The target is the cyanophage baseplate Pam3 plug gp18 domain-containing protein.

Target sequence: MIYITVPDENDSLSQITINETDYNIRFTYNECYDYWSFGLYNSDEEPVVAMTRIVPNFPLFHFYSGGSLPDGVFGCISDTEKVGREAFNEGTAEFVFIPSDEMDE

Starting nanobody, numbered sequentially along the chain: QVQLVESGGGLVQAGGSLRLSCAASGSISGLLAMGWYRQAPGKQRELVATISSKDEPEYADSVKGRFTISRDNAKNTVYLQMNSLKPEDTAVYYCRHLVWRDLPLITYWGQGTQVTVSS

All structures and binding effects described here are computed, not measured.

The first mutant, S52R/W100H, gives a large predicted loss against the starting design. In the nanobody, Ser52 of CDR2 grazes target Met1 and Glu102, and Trp100 of CDR3 rests on target Pro59. The mutant cannot be placed reliably on the target. Arginine may be too long for its site, or histidine too small and polar to cover the proline.

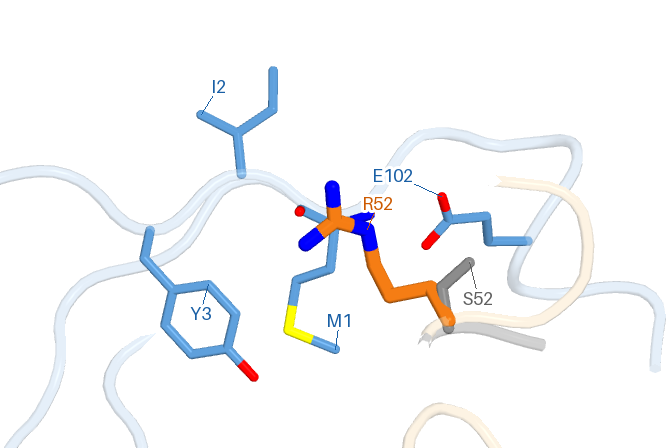
S52R overlaid on the earlier pose near target Met1, Ile2, Tyr3 and Glu102, with the old side chain gray, the new one orange and target residues blue. The close-ups each come from a single predicted structure, whose polar contacts are dashed; some don't hold up in repeat predictions, and the text doesn't count them.

With E58F/R96W, predicted affinity decreases sharply. Glu58 in CDR2 only brushes the target, but Arg96 in CDR3 hydrogen-bonds to target Tyr3 and forms a salt bridge with target Glu94. No dependable complex emerges. Tryptophan cannot pair charges with a glutamate, which makes it the likelier cause.

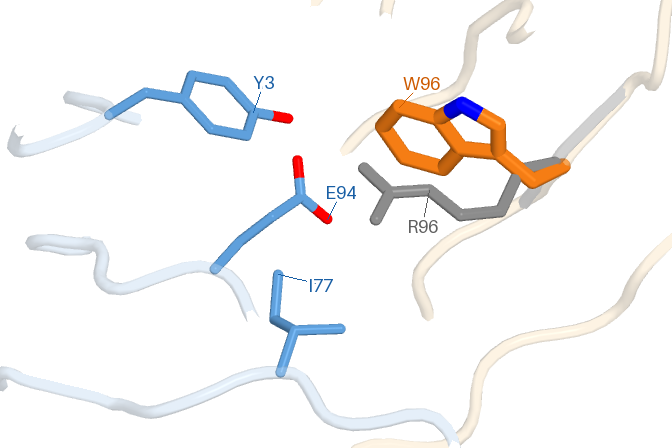
R96W overlaid on the earlier pose near target Tyr3, Ile77 and Glu94.

S29D/L32I, both in CDR1, leaves predicted affinity about the same. Position 29 makes no lasting contact as either residue. Ile32 keeps the leucine's hydrophobic contacts with target Ile98 and Met103 but gives up Met1, while the binder's Trp100 reaches target Val73. The starting design remains the running best.

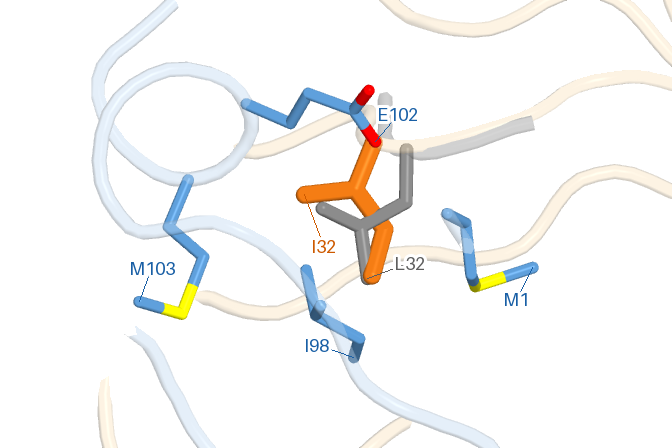
L32I with target Met1, Ile98, Glu102 and Met103.

L31A/E58F is predicted to be roughly neutral and is not kept. CDR1 position 31 stays clear of the target. The binder's new Phe58 lies against target Tyr3, and its Trp100 picks up target Met103. Since E58F is tolerated here, the earlier loss points more firmly to R96W.

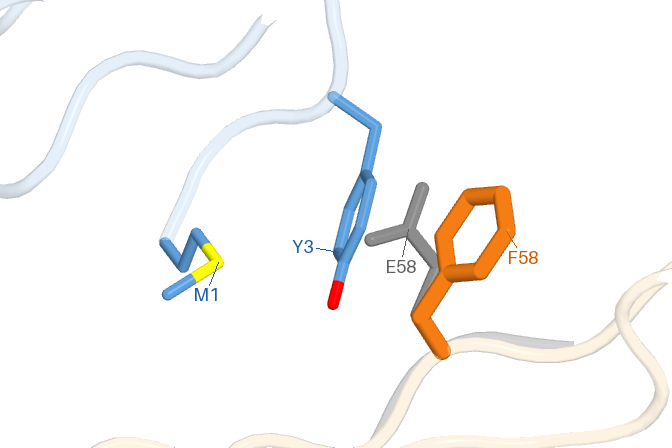
E58F with target Met1 and Tyr3.

L31D/L103I also makes little predicted difference. Asp31 just reaches target Glu102, and Ile103 in CDR3 covers target Phe58 and Pro59 as leucine did. The binder's Trp100 adds target Val73 and Met103, but these extra contacts do not displace the running best.

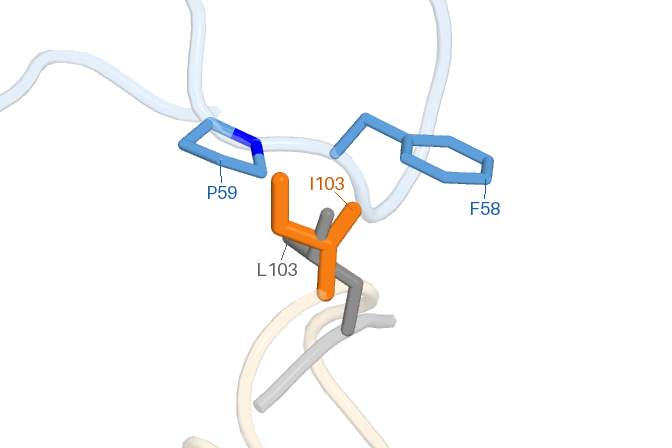
L103I with target Phe58 and Pro59.

S52A/W100Y is expected to hurt. Alanine removes a hydroxyl near target Glu102, and tyrosine offers target Pro59 a smaller ring than tryptophan does. The binding mode becomes uncertain, and either mutation could be responsible.

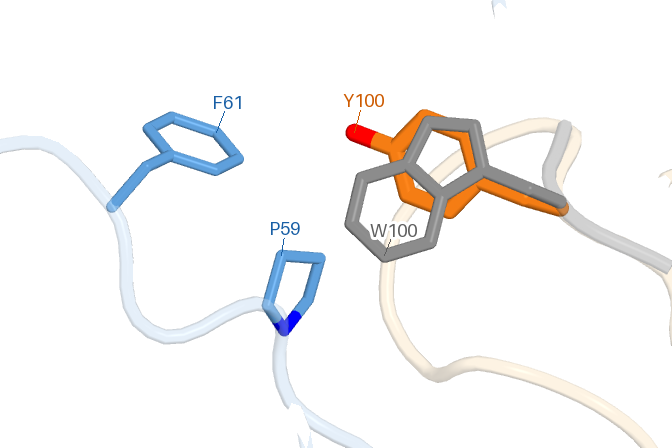
W100Y with target Pro59 and Phe61.

L31F/T50I brings a steep predicted loss, with no trustworthy model of the complex. Leu31 has no steady partner, whereas Thr50 in CDR2 sits against target Tyr3. Isoleucine is larger and lacks the hydroxyl, so it may crowd that ring, although the phenylalanine could also disturb CDR1.

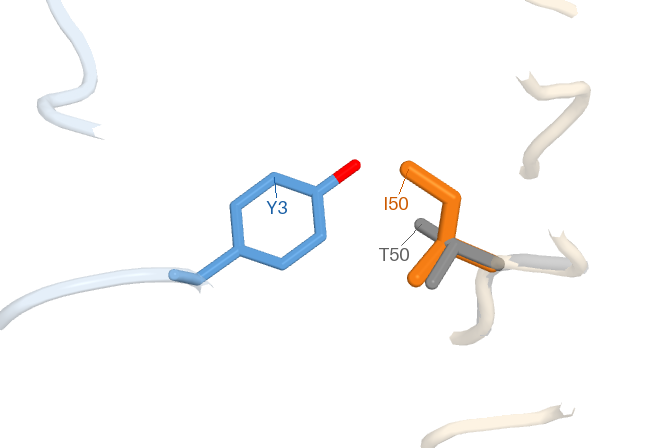
T50I overlaid on the earlier pose near target Tyr3.

For T50I/R96Y, predicted affinity again falls a long way, and the binder's position is unresolved. Both mutations replace partners of target Tyr3, and tyrosine at 96 also forfeits the salt bridge to target Glu94. This suggests that the two neighboring target residues tolerate little change in what faces them.

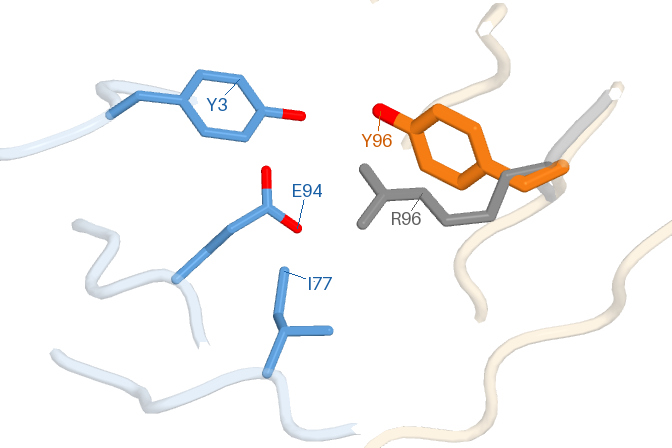
R96Y overlaid on the earlier pose near target Tyr3, Ile77 and Glu94.

A33D gives a predicted gain and becomes the running best. Ala33 in CDR1 merely skims target Met1. Aspartate fits against both Met1 and Tyr3 of the target and hydrogen-bonds to the tyrosine, while the binder's Trp100 gains target Val73. As the only mutation, it earns the credit, probably because a short carboxylate is well placed to accept a bond from the tyrosine hydroxyl.

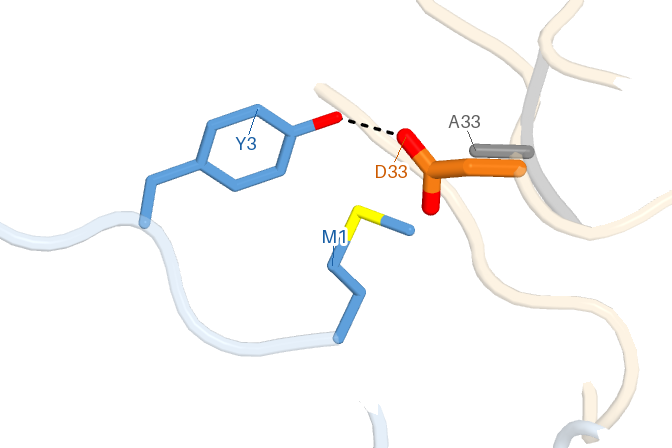
A33D with target Met1 and Tyr3.

Added to that design, L32F/R96V is expected to hurt badly. Leu32 lies against target Met1 and Ile98, where a rigid aromatic ring may not fit. Valine at 96 can supply neither the hydrogen bond to target Tyr3 nor the salt bridge to Glu94. As with the other Arg96 replacements, no reliable complex is modelled.

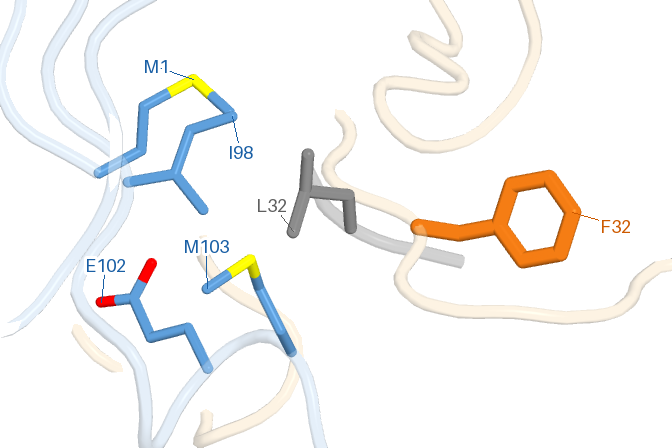
L32F overlaid on the earlier pose near target Met1, Ile98, Glu102 and Met103.

A large predicted loss follows from D33W/K54N. Tryptophan replaces the carboxylate that bonds to target Tyr3 with a bulky ring system. Asparagine removes a CDR2 positive charge that lay against target Asp101, on an acidic helix. Both changes could plausibly contribute, and the mutant's placement is too uncertain to separate them.

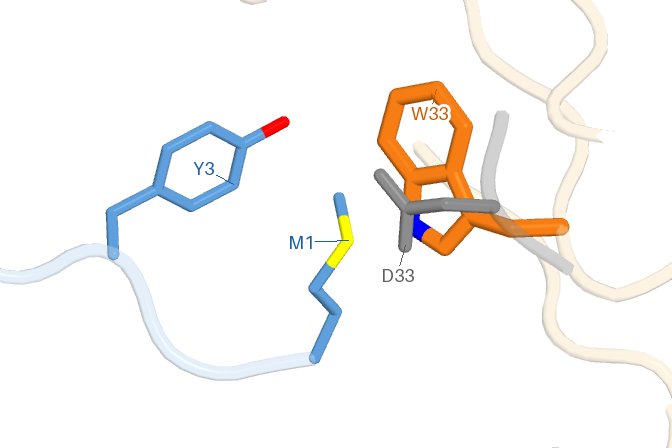
D33W with target Met1 and Tyr3.

S52H alone sharply decreases predicted affinity and leaves no convincing binding mode. Serine makes only light contact with target Met1 and Glu102, yet this single mutation shows that the position matters. The likely explanation is a space too tight for a ring, which would also fit the earlier result with arginine.

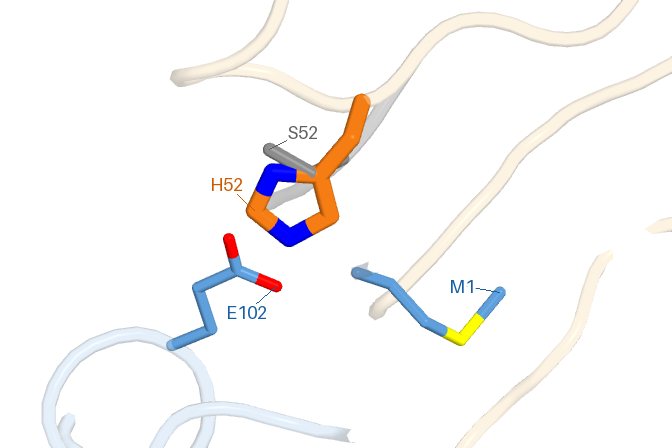
S52H with target Met1 and Glu102.

S52T/L103M produces a predicted loss. Thr52 still grazes target Met1 and Glu102, and the binder's Met103 still covers target Phe58 and Pro59. Elsewhere, framework Leu47 loses its contact with target Tyr3. The added methyl at 52 may nudge the binder away, but the contacts give no clear explanation.

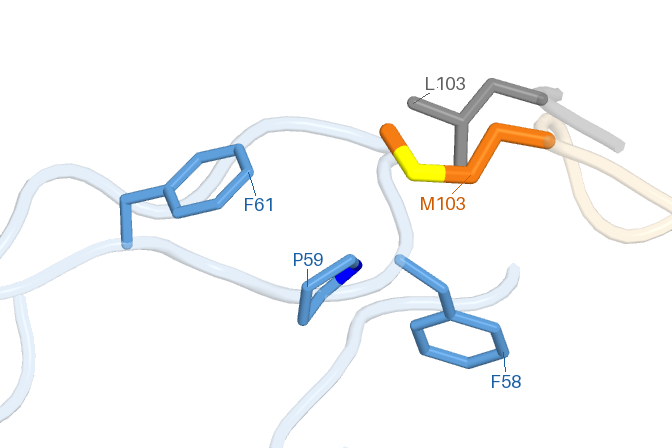
L103M with target Phe58, Pro59 and Phe61.

With D33R/L105A, the predicted loss is severe and the complex is poorly defined. Arginine reverses the charge at 33 and puts a long chain beside target Tyr3. Leu105 in CDR3 forms a backbone-to-backbone hydrogen bond with target Asn57 and rests against that residue and Pro59. Alanine could keep the bond in principle but would provide much less nonpolar surface.

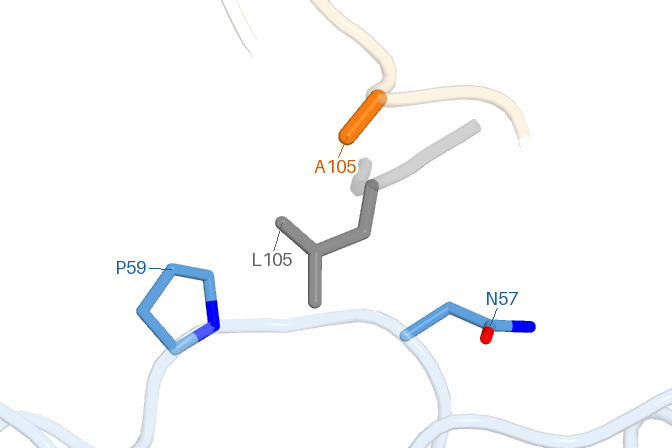
L105A overlaid on the earlier pose near target Asn57 and Pro59.

L32V/L105F increases predicted affinity and joins A33D in the running best. Val32 keeps target Ile98 but lets go of Met1. Phe105 preserves the backbone bond and the contacts with target Asn57 and Pro59, and extends to Phe58, Gly75, Ile77 and Ile98. The ring appears to fill a hydrophobic hollow between a target loop and nearby strands, making it the likely source of the gain, though it is not tested alone.

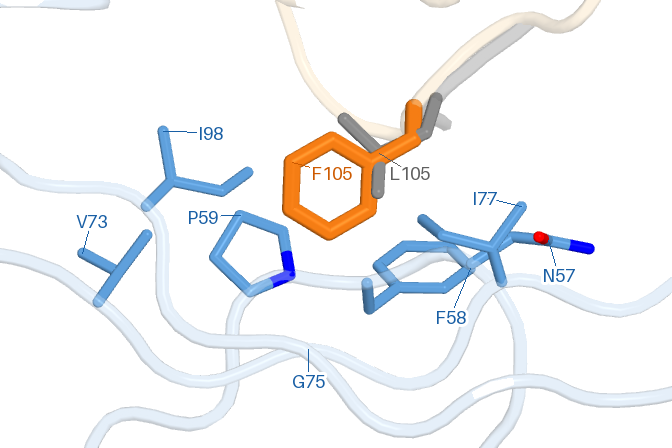
L105F with target Asn57, Phe58, Pro59, Val73, Gly75, Ile77 and Ile98.

D33E/L98A is expected to hurt relative to this design. Glu33 keeps the hydrogen bond to target Tyr3. In CDR3, however, Leu98 lay against target Met1 and Ile77, and alanine hardly reaches Met1. The binder also loses contacts from Thr50 to target Tyr3 and from Trp100 to target Phe61, along with a hydrogen bond that Ser52 now makes to target Glu102 in the running best. New contacts from Val32 to target Met1 and from Trp100 to target Ile98 seem not to compensate. A cavity at 98, the longer acid at 33, or both may shift the fit.

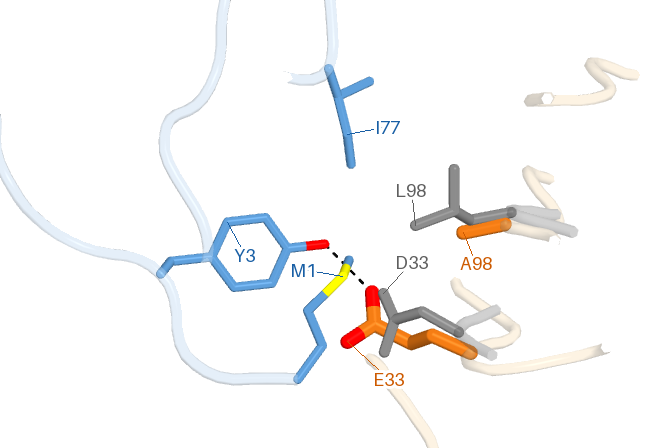
D33E/L98A with target Met1, Tyr3 and Ile77.

V32I/L103G yields a predicted gain and is kept. Ile32 holds target Ile98 and adds target Met103. Gly103 gives up most of the leucine's contact with target Phe58 and Pro59, and the binder's Trp100 leaves target Phe61 and Val73. The binder's Glu56 also no longer sits close to the like-charged target Glu102. Better filling at 32, reduced repulsion or a more flexible CDR3 may outweigh the lost contacts, but neither mutation can be credited separately.

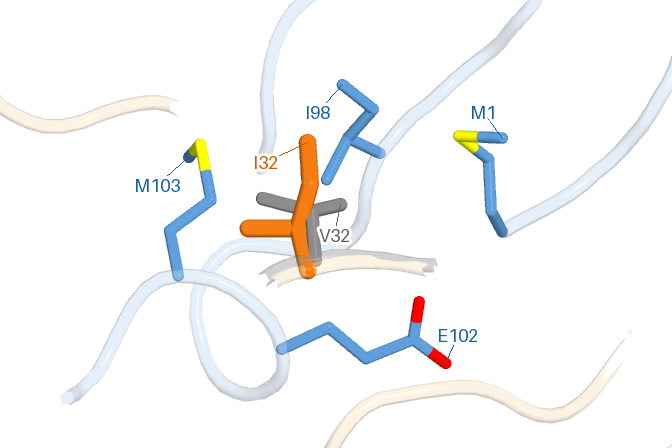
V32I with target Met1, Ile98, Glu102 and Met103.

This mutant, L32I/A33D/L103G/L105F relative to the start, is the best overall, with a confidently modelled interface and a large predicted gain over the starting nanobody.

Final sequence: QVQLVESGGGLVQAGGSLRLSCAASGSISGLIDMGWYRQAPGKQRELVATISSKDEPEYADSVKGRFTISRDNAKNTVYLQMNSLKPEDTAVYYCRHLVWRDGPFITYWGQGTQVTVSS

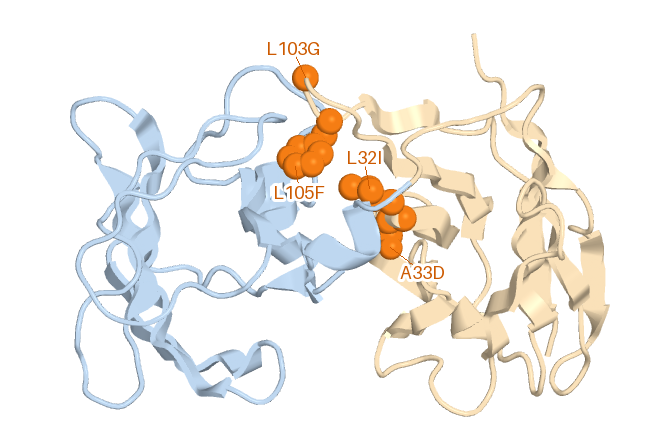
The final complex, with the target pale blue, the binder pale orange and side chains that differ from the start as orange spheres.

The predictions favor a binder that surrounds target Tyr3 with well-matched partners: aspartate at 33 and arginine at 96 for hydrogen bonds, and Thr50 and Leu47 against the ring. Arg96 also pairs with target Glu94, supported by framework Tyr37, while framework Arg45 pairs with target Asp79. Facing the target's acidic helix, the favored residues are Ser52 and Ser53, which hydrogen-bond to Glu102, and the positively charged Lys54.

On the hydrophobic surface, the predictions favor phenylalanine at 105, bonded through its backbone to target Asn57 and reaching toward Ile77 and Ile98. Isoleucine at 32, leucine at 98 and tryptophan at 100 complete that cover, while position 103 can be as small as glycine.

They disfavor bulk at 52, and every mutant that replaces Arg96, Ser52, Thr50, Trp100 or Asp33 shows a predicted loss, though nearly all carry a second mutation. Positions 29 and 31, which make little or no contact, appear to offer little to gain.